Interviewer: What is the target, and where is its site?

Designer: It is a methyltransferase type 11 domain-containing protein from a marine sediment metagenome. The site is a mostly helical surface in the second half of its chain.

Interviewer: The target sequence is: MSELYMLERPDFYDEQSNSLNPLRRWFHRTRHSNVRHLVEKYASKQSIVADIGCGNVVWNHDGQFKVVGIDINPEALQYNLERGRIVRGIVASVDSLTDLEDEAVDLVVCSEVIEHVPNFWSVIEEAYRILKPGGYFIATVPHDTTLSLWGPLFWLQCLYQGYIRQDEYYKQKCGHVNYFSPRTILMYLKASRFQLVEQFNMKRFTIFTVVQKETND

The starting minibinder, 65 residues long, is: SEEEAERADARRKLKVAQKALRLLELIYEIAKNEADPDEEILNIAESLMDQFQDVIREAEAKLAQ

Folding the sequences together gives this model.
Amino acid sequence: MSELYMLERPDFYDEQSNSLNPLRRWFHRTRHSNVRHLVEKYASKQSIVADIGCGNVVWNHDGQFKVVGIDINPEALQYNLERGRIVRGIVASVDSLTDLEDEAVDLVVCSEVIEHVPNFWSVIEEAYRILKPGGYFIATVPHDTTLSLWGPLFWLQCLYQGYIRQDEYYKQKCGHVNYFSPRTILMYLKASRFQLVEQFNMKRFTIFTVVQKETND
Amino acid sequence: SEEEAERADARRKLKVAQKALRLLELIYEIAKNEADPDEEILNIAESLMDQFQDVIREAEAKLAQ
Repeated sequence: MSELYMLERPDFYDEQSNSLNPLRRWFHRTRHSNVRHLVEKYASKQSIVADIGCGNVVWNHDGQFKVVGIDINPEALQYNLERGRIVRGIVASVDSLTDLEDEAVDLVVCSEVIEHVPNFWSVIEEAYRILKPGGYFIATVPHDTTLSLWGPLFWLQCLYQGYIRQDEYYKQKCGHVNYFSPRTILMYLKASRFQLVEQFNMKRFTIFTVVQKETND
Repeated sequence: SEEEAERADARRKLKVAQKALRLLELIYEIAKNEADPDEEILNIAESLMDQFQDVIREAEAKLAQ
């Protein structure tokens, strides 16, 4: 029997939202509903939306928005295309979006992605690059309750020692874990020149941050 | 060529170090303005700023050749 689920099934994220466990079902449905409400607030039906690490694009299940989906799983992209959830699929790593030009989209969604990406800063930089001036970036990450500046400092130490100095110990540590608080995710976004628009939490579980790229001047 | 690779590496390091400094400046300012500033955070942030400044100087020197 092959290990076919090393890549997730095409409908994996739809199944999470339909879990028989009521708390798990609430968690996933609420998160997607919040993303949908933010997209409705900051985009129109004419807008082009990029969804980085898109999975099943549950928030656009009704196909009302024009979405370019980016995911490493081509079967998930095909699933979304067949259901009209995306208008274009790009098979790519989330930190290298070479098939999208500068300033190509009006809004970017990146939901529950960057906590898994070792060089998460590259994802934020790609979001900034592909956004039109004045465009919005909606990022969601799990809430780390430690609420400390030690996280960013440790990550910067690992960046210096691992990436710059090529220390093997730190190369391994830099590739493992990203933790975010409301303050630290905002600091990273501001370091990439985004301006805060709004931020809120889904209880203790998920941080929702909306930021804006500068308008032309 | 080896010189082209060395220059590309220097450009990459310069870009990363400049962004790391921007983040460190934000960390330092937040930590300094807290009601009870953590001296260890401030000292570590300053040390990392010095380290990334050295990276910038080294990369700029290589790119200026």

What do we know about this pair?

Designer: The binder has two helices joined by a loop, and its placement on the target is uncertain. All structures and changes in binding here are computed, with nothing measured in a laboratory.

Interviewer: What do V16F and L48Y do?

Designer: Predicted affinity is about the same. Each binder helix gains an aromatic ring, but the mutant still has no reliable placement, so the starting design remains the parent, the best design so far.

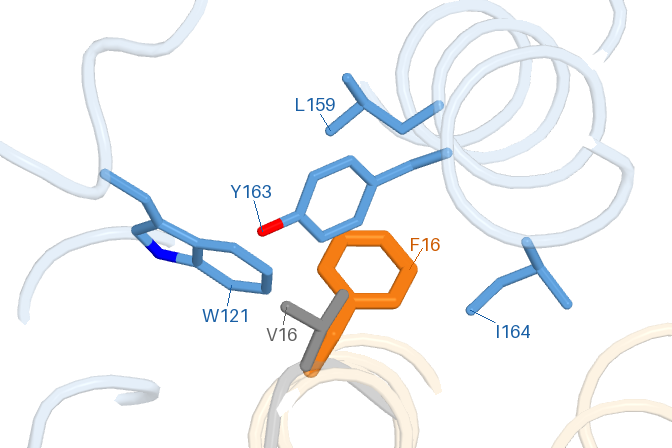
V16F with target Trp121, Leu159, Tyr163 and Ile164, showing the old side chain in gray, the new in orange and target residues in blue. Throughout, dashed lines are the polar contacts of just the one model drawn; the text goes by what most predictions agree on, which may be fewer bonds.

Interviewer: And L26R with I41Q?

Designer: Predicted affinity hardly changes. A hydrophobic side chain becomes charged in helix 1 and another becomes polar in helix 2, with no dependable contacts to compare. Neither is kept.

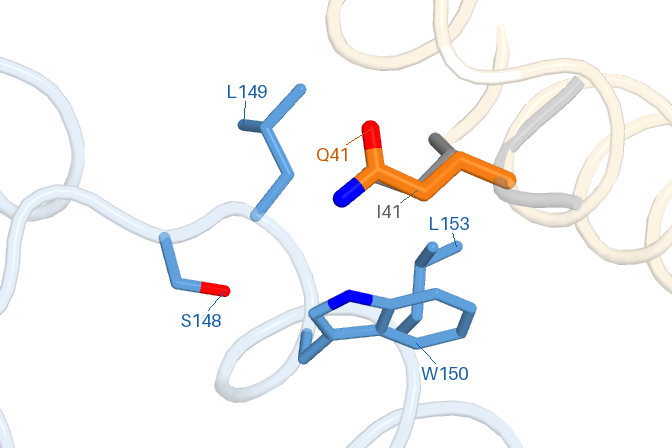
I41Q with target Leu149, Trp150 and Leu153.

Interviewer: What about V16I and E40Q?

Designer: This mutant is expected to bind about as well as the parent, which stays. Adding a carbon in helix 1 and removing a charge in helix 2 leaves the placement unresolved.

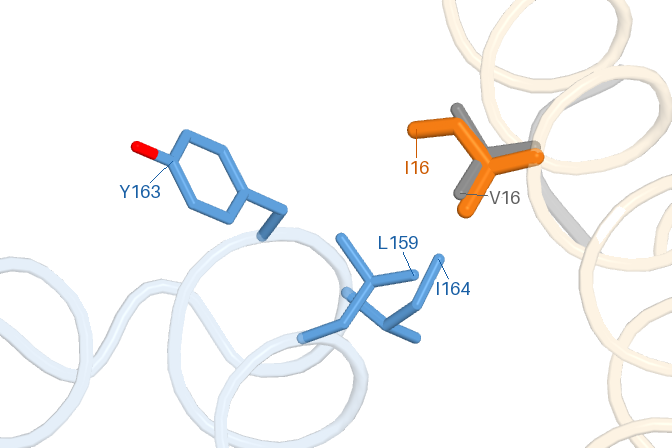
V16I with target Leu159, Tyr163 and Ile164.

Interviewer: How do D38N and F52A fare?

Designer: Predicted affinity is lower, so both are dropped. The binder's loop loses a charge and helix 2 loses a large ring, but no trustworthy contacts explain the decrease.

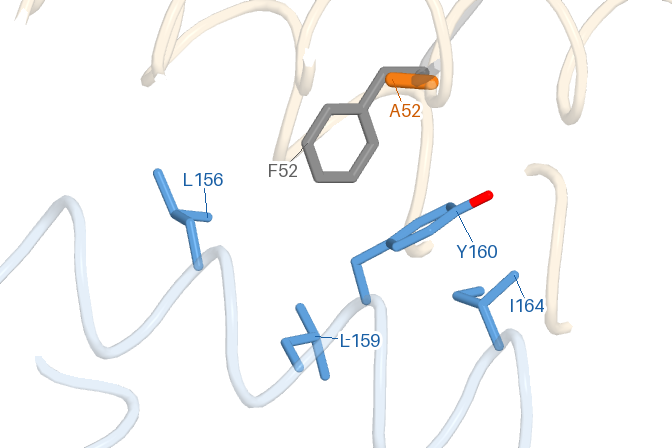
F52A with target Leu156, Leu159, Tyr160 and Ile164.

Interviewer: What happens with A20V, L24M and E34G?

Designer: The mutant is expected to be a weaker binder and is set aside. Valine suits helix 1 less than alanine, and glycine may loosen the loop, though without a settled complex these are only possibilities.

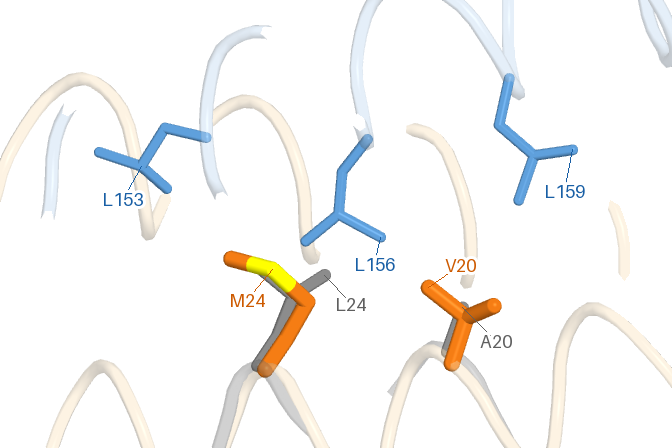
L24M and A20V with target Leu153, Leu156 and Leu159.

Interviewer: And A20I with L23V?

Designer: Predicted affinity decreases, and the parent stays. Both new side chains branch next to the backbone, which may destabilize helix 1. The placement is too uncertain to say more.

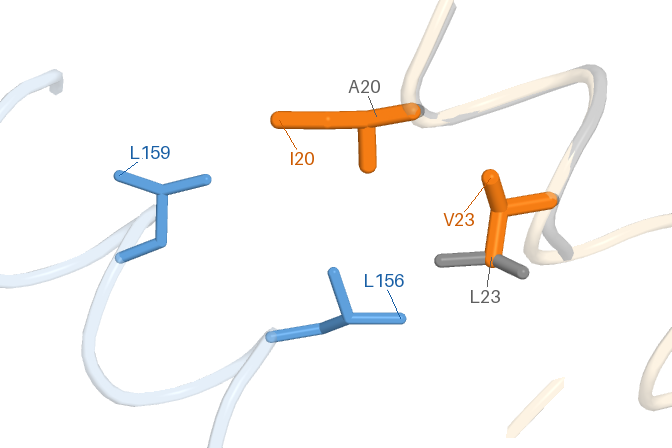
L23V and A20I with target Leu156 and Leu159.

Interviewer: What about K19M and I44V?

Designer: Predicted affinity increases, making this the new parent. The binder now has a defined placement: its Met19, in helix 1, lies against target Trp121 and Trp155, while its Val44, in helix 2, meets target Trp150 and Leu153. Uncharged methionine plausibly suits those tryptophans better than lysine, but the mutations arrive together, so neither gets sole credit.

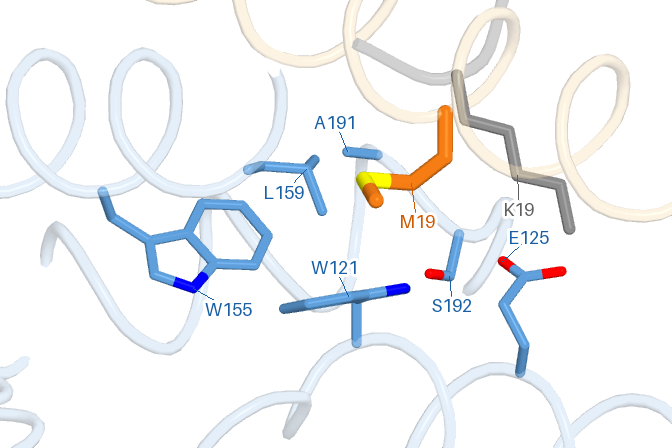
K19M with target Trp121, Glu125, Trp155 and Ala191.

Interviewer: How do I30E and Q51L compare with that parent?

Designer: Predicted affinity is higher, and both carry forward. In helix 1, binder Ile30 touches target Leu149 and Met187; glutamate keeps Met187 and forms a salt bridge with target Arg183. In helix 2, binder Leu51 meets target Tyr160 as glutamine does, but offers the ring a less polar surface. Either could help. Elsewhere, binder Arg12 gains a hydrogen bond to the backbone of target Tyr163, binder Val16 reaches target Ile164, and binder Leu48 loses its packing against target Leu156.

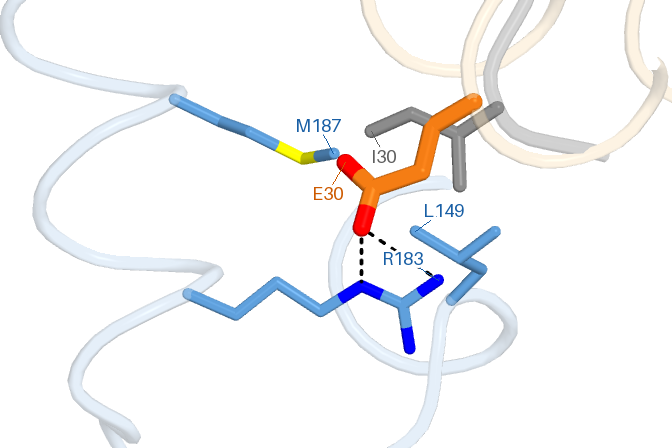
I30E with target Leu149, Arg183 and Met187.

Interviewer: What do L24E and L51V do?

Designer: Predicted affinity is far lower, so neither stays. In the parent, Leu24 covers target Leu156 and Leu51 rests on target Tyr160; the mutant cannot be placed reliably. A charge beside leucine is probably costly, and the shorter valine may reach the tyrosine poorly.

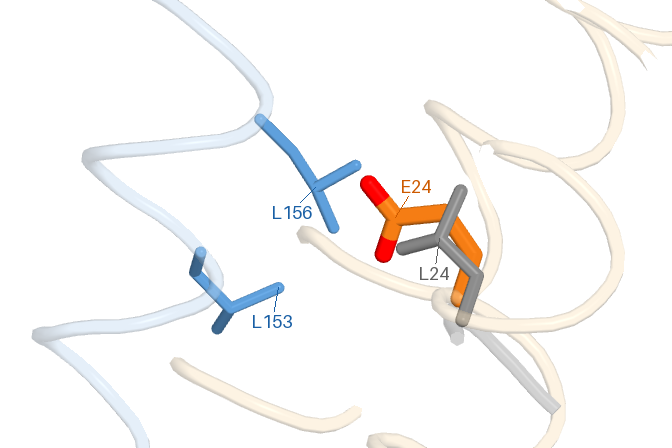
L24E with target Leu153 and Leu156.

Interviewer: And M19W with L51M?

Designer: Predicted affinity is essentially unchanged, and the parent stays. Binder Trp19 keeps methionine's target partners, Trp121, Trp155 and Ala191, and adds Glu125, Tyr188 and a hydrogen bond to Ser192. Binder Met51 still meets target Tyr160. Binder Arg12 and Val16 gain contacts with target Tyr163, while binder Leu23 loses target Trp155. Broader contact need not raise predicted affinity.

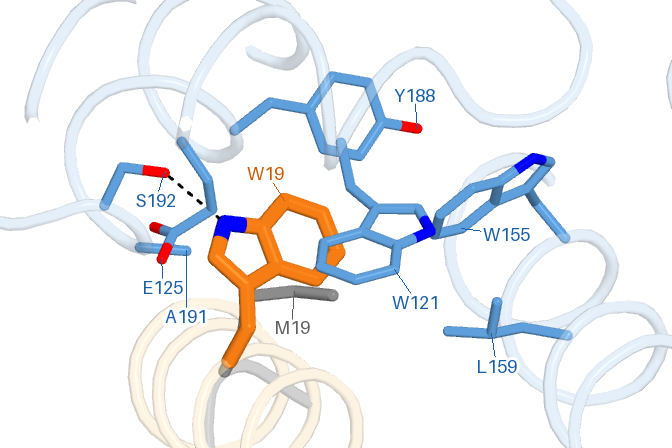
M19W with target Trp121, Trp155, Tyr188 and Ser192.

Interviewer: What about A20R and F52M?

Designer: This is expected to be a much weaker binder, and it is discarded. The parent's Ala20 only grazes target Leu156 and Leu159, and its Phe52 leans on target Tyr160. The mutant's placement is uncertain. Bulky, charged arginine may fit badly near those leucines, and losing the aromatic ring may also hurt.

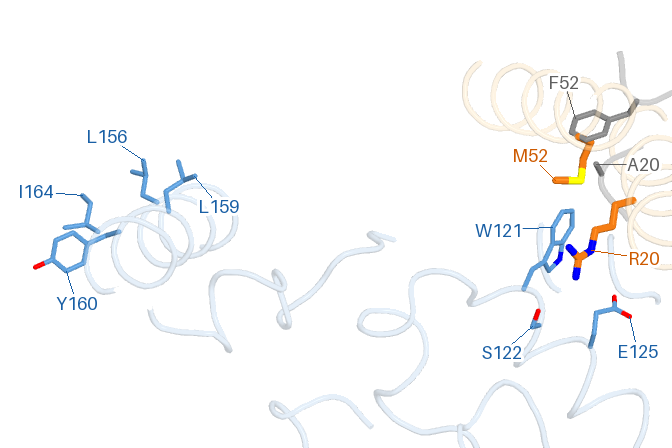
A20R and F52M with target Trp121, Leu156, Leu159 and Tyr160.

Interviewer: How do M19R and L48Y fare?

Designer: Predicted affinity decreases, so the parent stands. Binder Arg19 keeps target Trp121 and forms a salt bridge with Glu125, but gives up Trp155 and Ala191 and sits near the like charge of target Arg193. Binder Leu23 also loses Trp155. Binder Tyr48 presses on target Gln157, which leucine only brushes. The lost packing and repulsion may outweigh the gains.

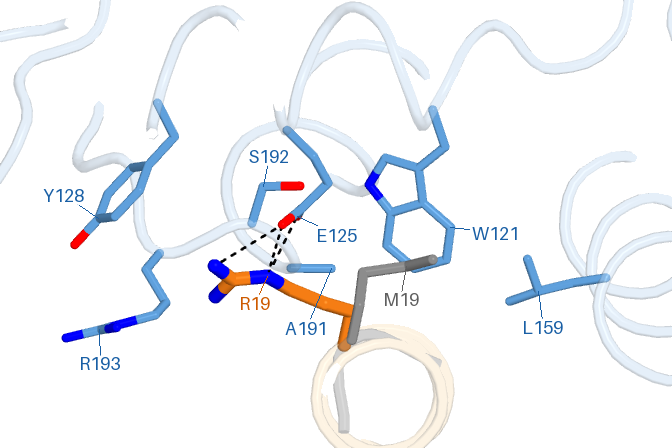
M19R with target Trp121, Glu125 and Arg193.

Interviewer: What happens with R12M, I27V and V44F?

Designer: Predicted affinity is far higher, and this becomes the parent. Binder Phe44 keeps target Trp150 and Leu153 and extends to Gln157. In helix 1, Val27 retains isoleucine's target partners, Leu149, Pro152 and Leu153, while Met12 loses arginine's hydrogen bond and makes no lasting contact. Binder Leu23, Glu30 and Leu48 gain packing against target Pro152, Leu149 and Leu153 respectively, though binder Val16 loses target Ile164. A larger residue at 44 and a smaller one at 27 may seat the helices better, but their effects cannot be separated.

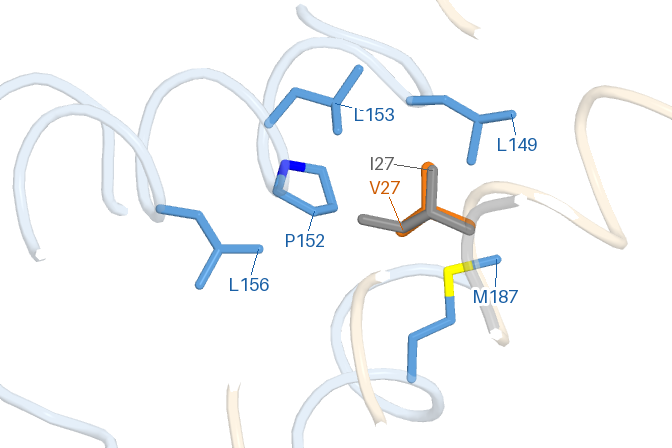
I27V with target Leu149, Pro152 and Leu153.

Interviewer: And M19I with I41L?

Designer: Predicted affinity decreases sharply, and neither is kept. Binder Ile19 touches target Trp121 and Glu125 but loses Trp155 and Ala191, while binder Leu23 loses target Pro152. Binder Leu41 adds target Leu149 to Trp150 and Leu153. Other contacts appear too, including a hydrogen bond from binder Asp38 to target Trp150, so contacts explain the drop only partly. Branched isoleucine may lack the reach of methionine or tryptophan.

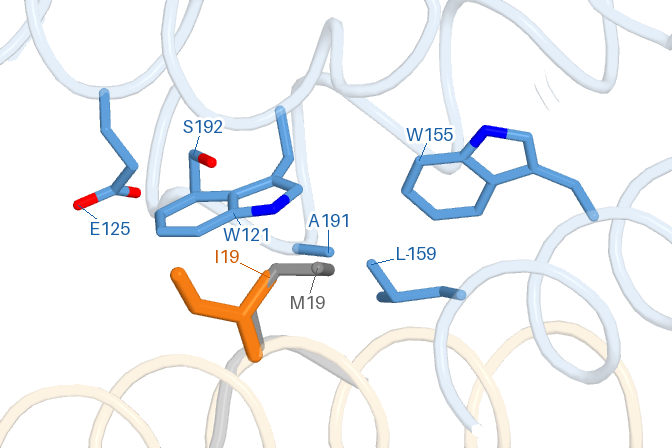
M19I with target Trp121, Glu125, Trp155 and Ala191.

Interviewer: What do E30L, I41V and F52I do?

Designer: The mutant is expected to be a far weaker binder, so the parent stays. Leucine cannot make binder Glu30's salt bridge to target Arg183, valine offers less surface to target Trp150 and Leu153, and isoleucine removes the ring lying against target Leu156 and Tyr160. Any of these could contribute, and no clear placement survives.

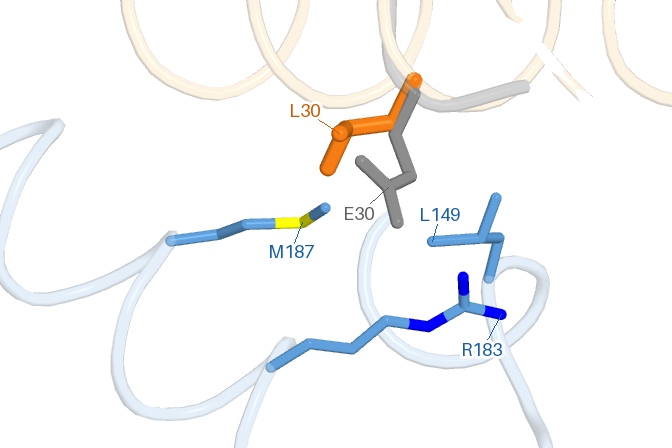
E30L with target Leu149, Arg183 and Met187.

Interviewer: What about E30I and F44I?

Designer: Predicted affinity is much lower, and both are dropped. Binder Ile30 still touches target Leu149, Arg183 and Met187, but without a salt bridge. Binder Ile44 keeps target Trp150 and Leu153 but misses Gln157. Binder Val27 trades target Pro152 for Met187, and binder Leu48 loses target Leu153. This suggests that the charge pair, the ring or both matter.

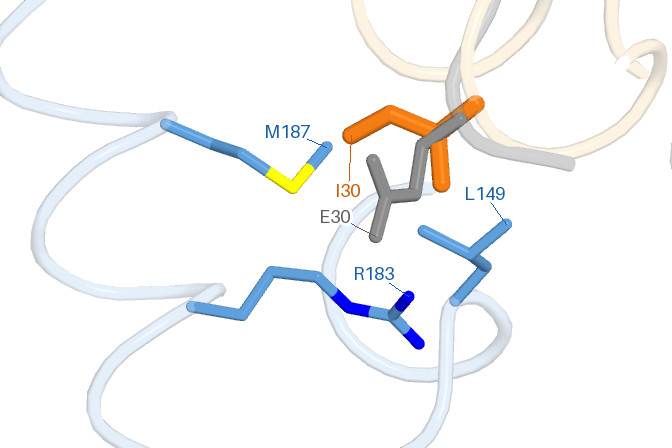
E30I with target Leu149, Arg183 and Met187.

Interviewer: How do L23F and F44L fare?

Designer: Predicted affinity decreases greatly, leaving the parent in place. Its Leu23 nestles among target Pro152, Trp155, Leu156, Met187, Tyr188 and Ala191, where phenylalanine may be too bulky. Leucine at binder position 44 may also cover target Trp150 and Gln157 less well. The mutant has no reliable placement to check either idea against.

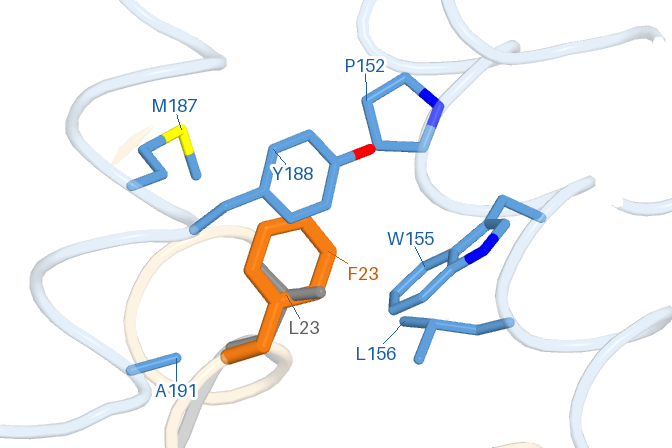
L23F with target Pro152, Trp155, Met187 and Tyr188.

Interviewer: Which design is best overall?

Designer: The one carrying R12M, K19M, I27V, I30E, I44F and Q51L relative to the start. Its predicted affinity is far higher, and its interface is modelled with confidence.

Its sequence is: SEEEAERADARMKLKVAQMALRLLELVYEEAKNEADPDEEILNFAESLMDLFQDVIREAEAKLAQ

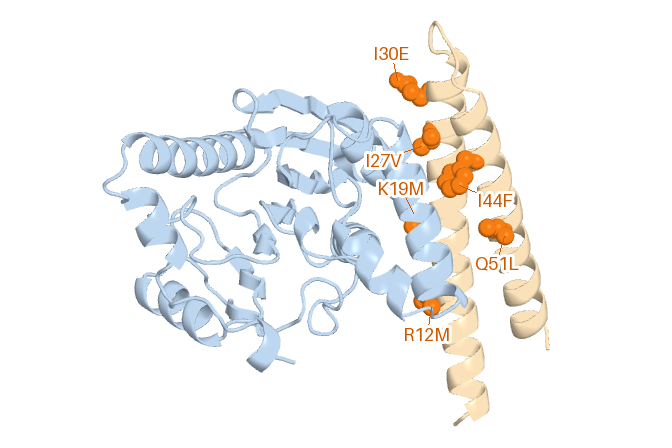
The final complex, with the target pale blue, the binder pale orange and side chains that differ from the start as orange spheres.

Interviewer: What does this target want from a binder?

Designer: The predictions favor a hydrophobic face across both helices, with acidic residues at one end, where binder Glu30 and Glu34 pair with target Arg183. On helix 1, they favor methionine or tryptophan at 19 against target Trp121 and Trp155, leucines at 23 and 24 by target Leu156, a small residue at 20 and valine at 27. On helix 2, they favor Ile41 and Phe44 over target Trp150 and Leu153, with leucine or methionine at 51 and phenylalanine at 52 against target Tyr160.

They disfavor mutants with charge at binder positions 19, 20 or 24, isoleucine at 19, or replacements for Leu23, Glu30, Phe44 or Phe52. Since every mutant combines mutations, each preference for a single position is an inference.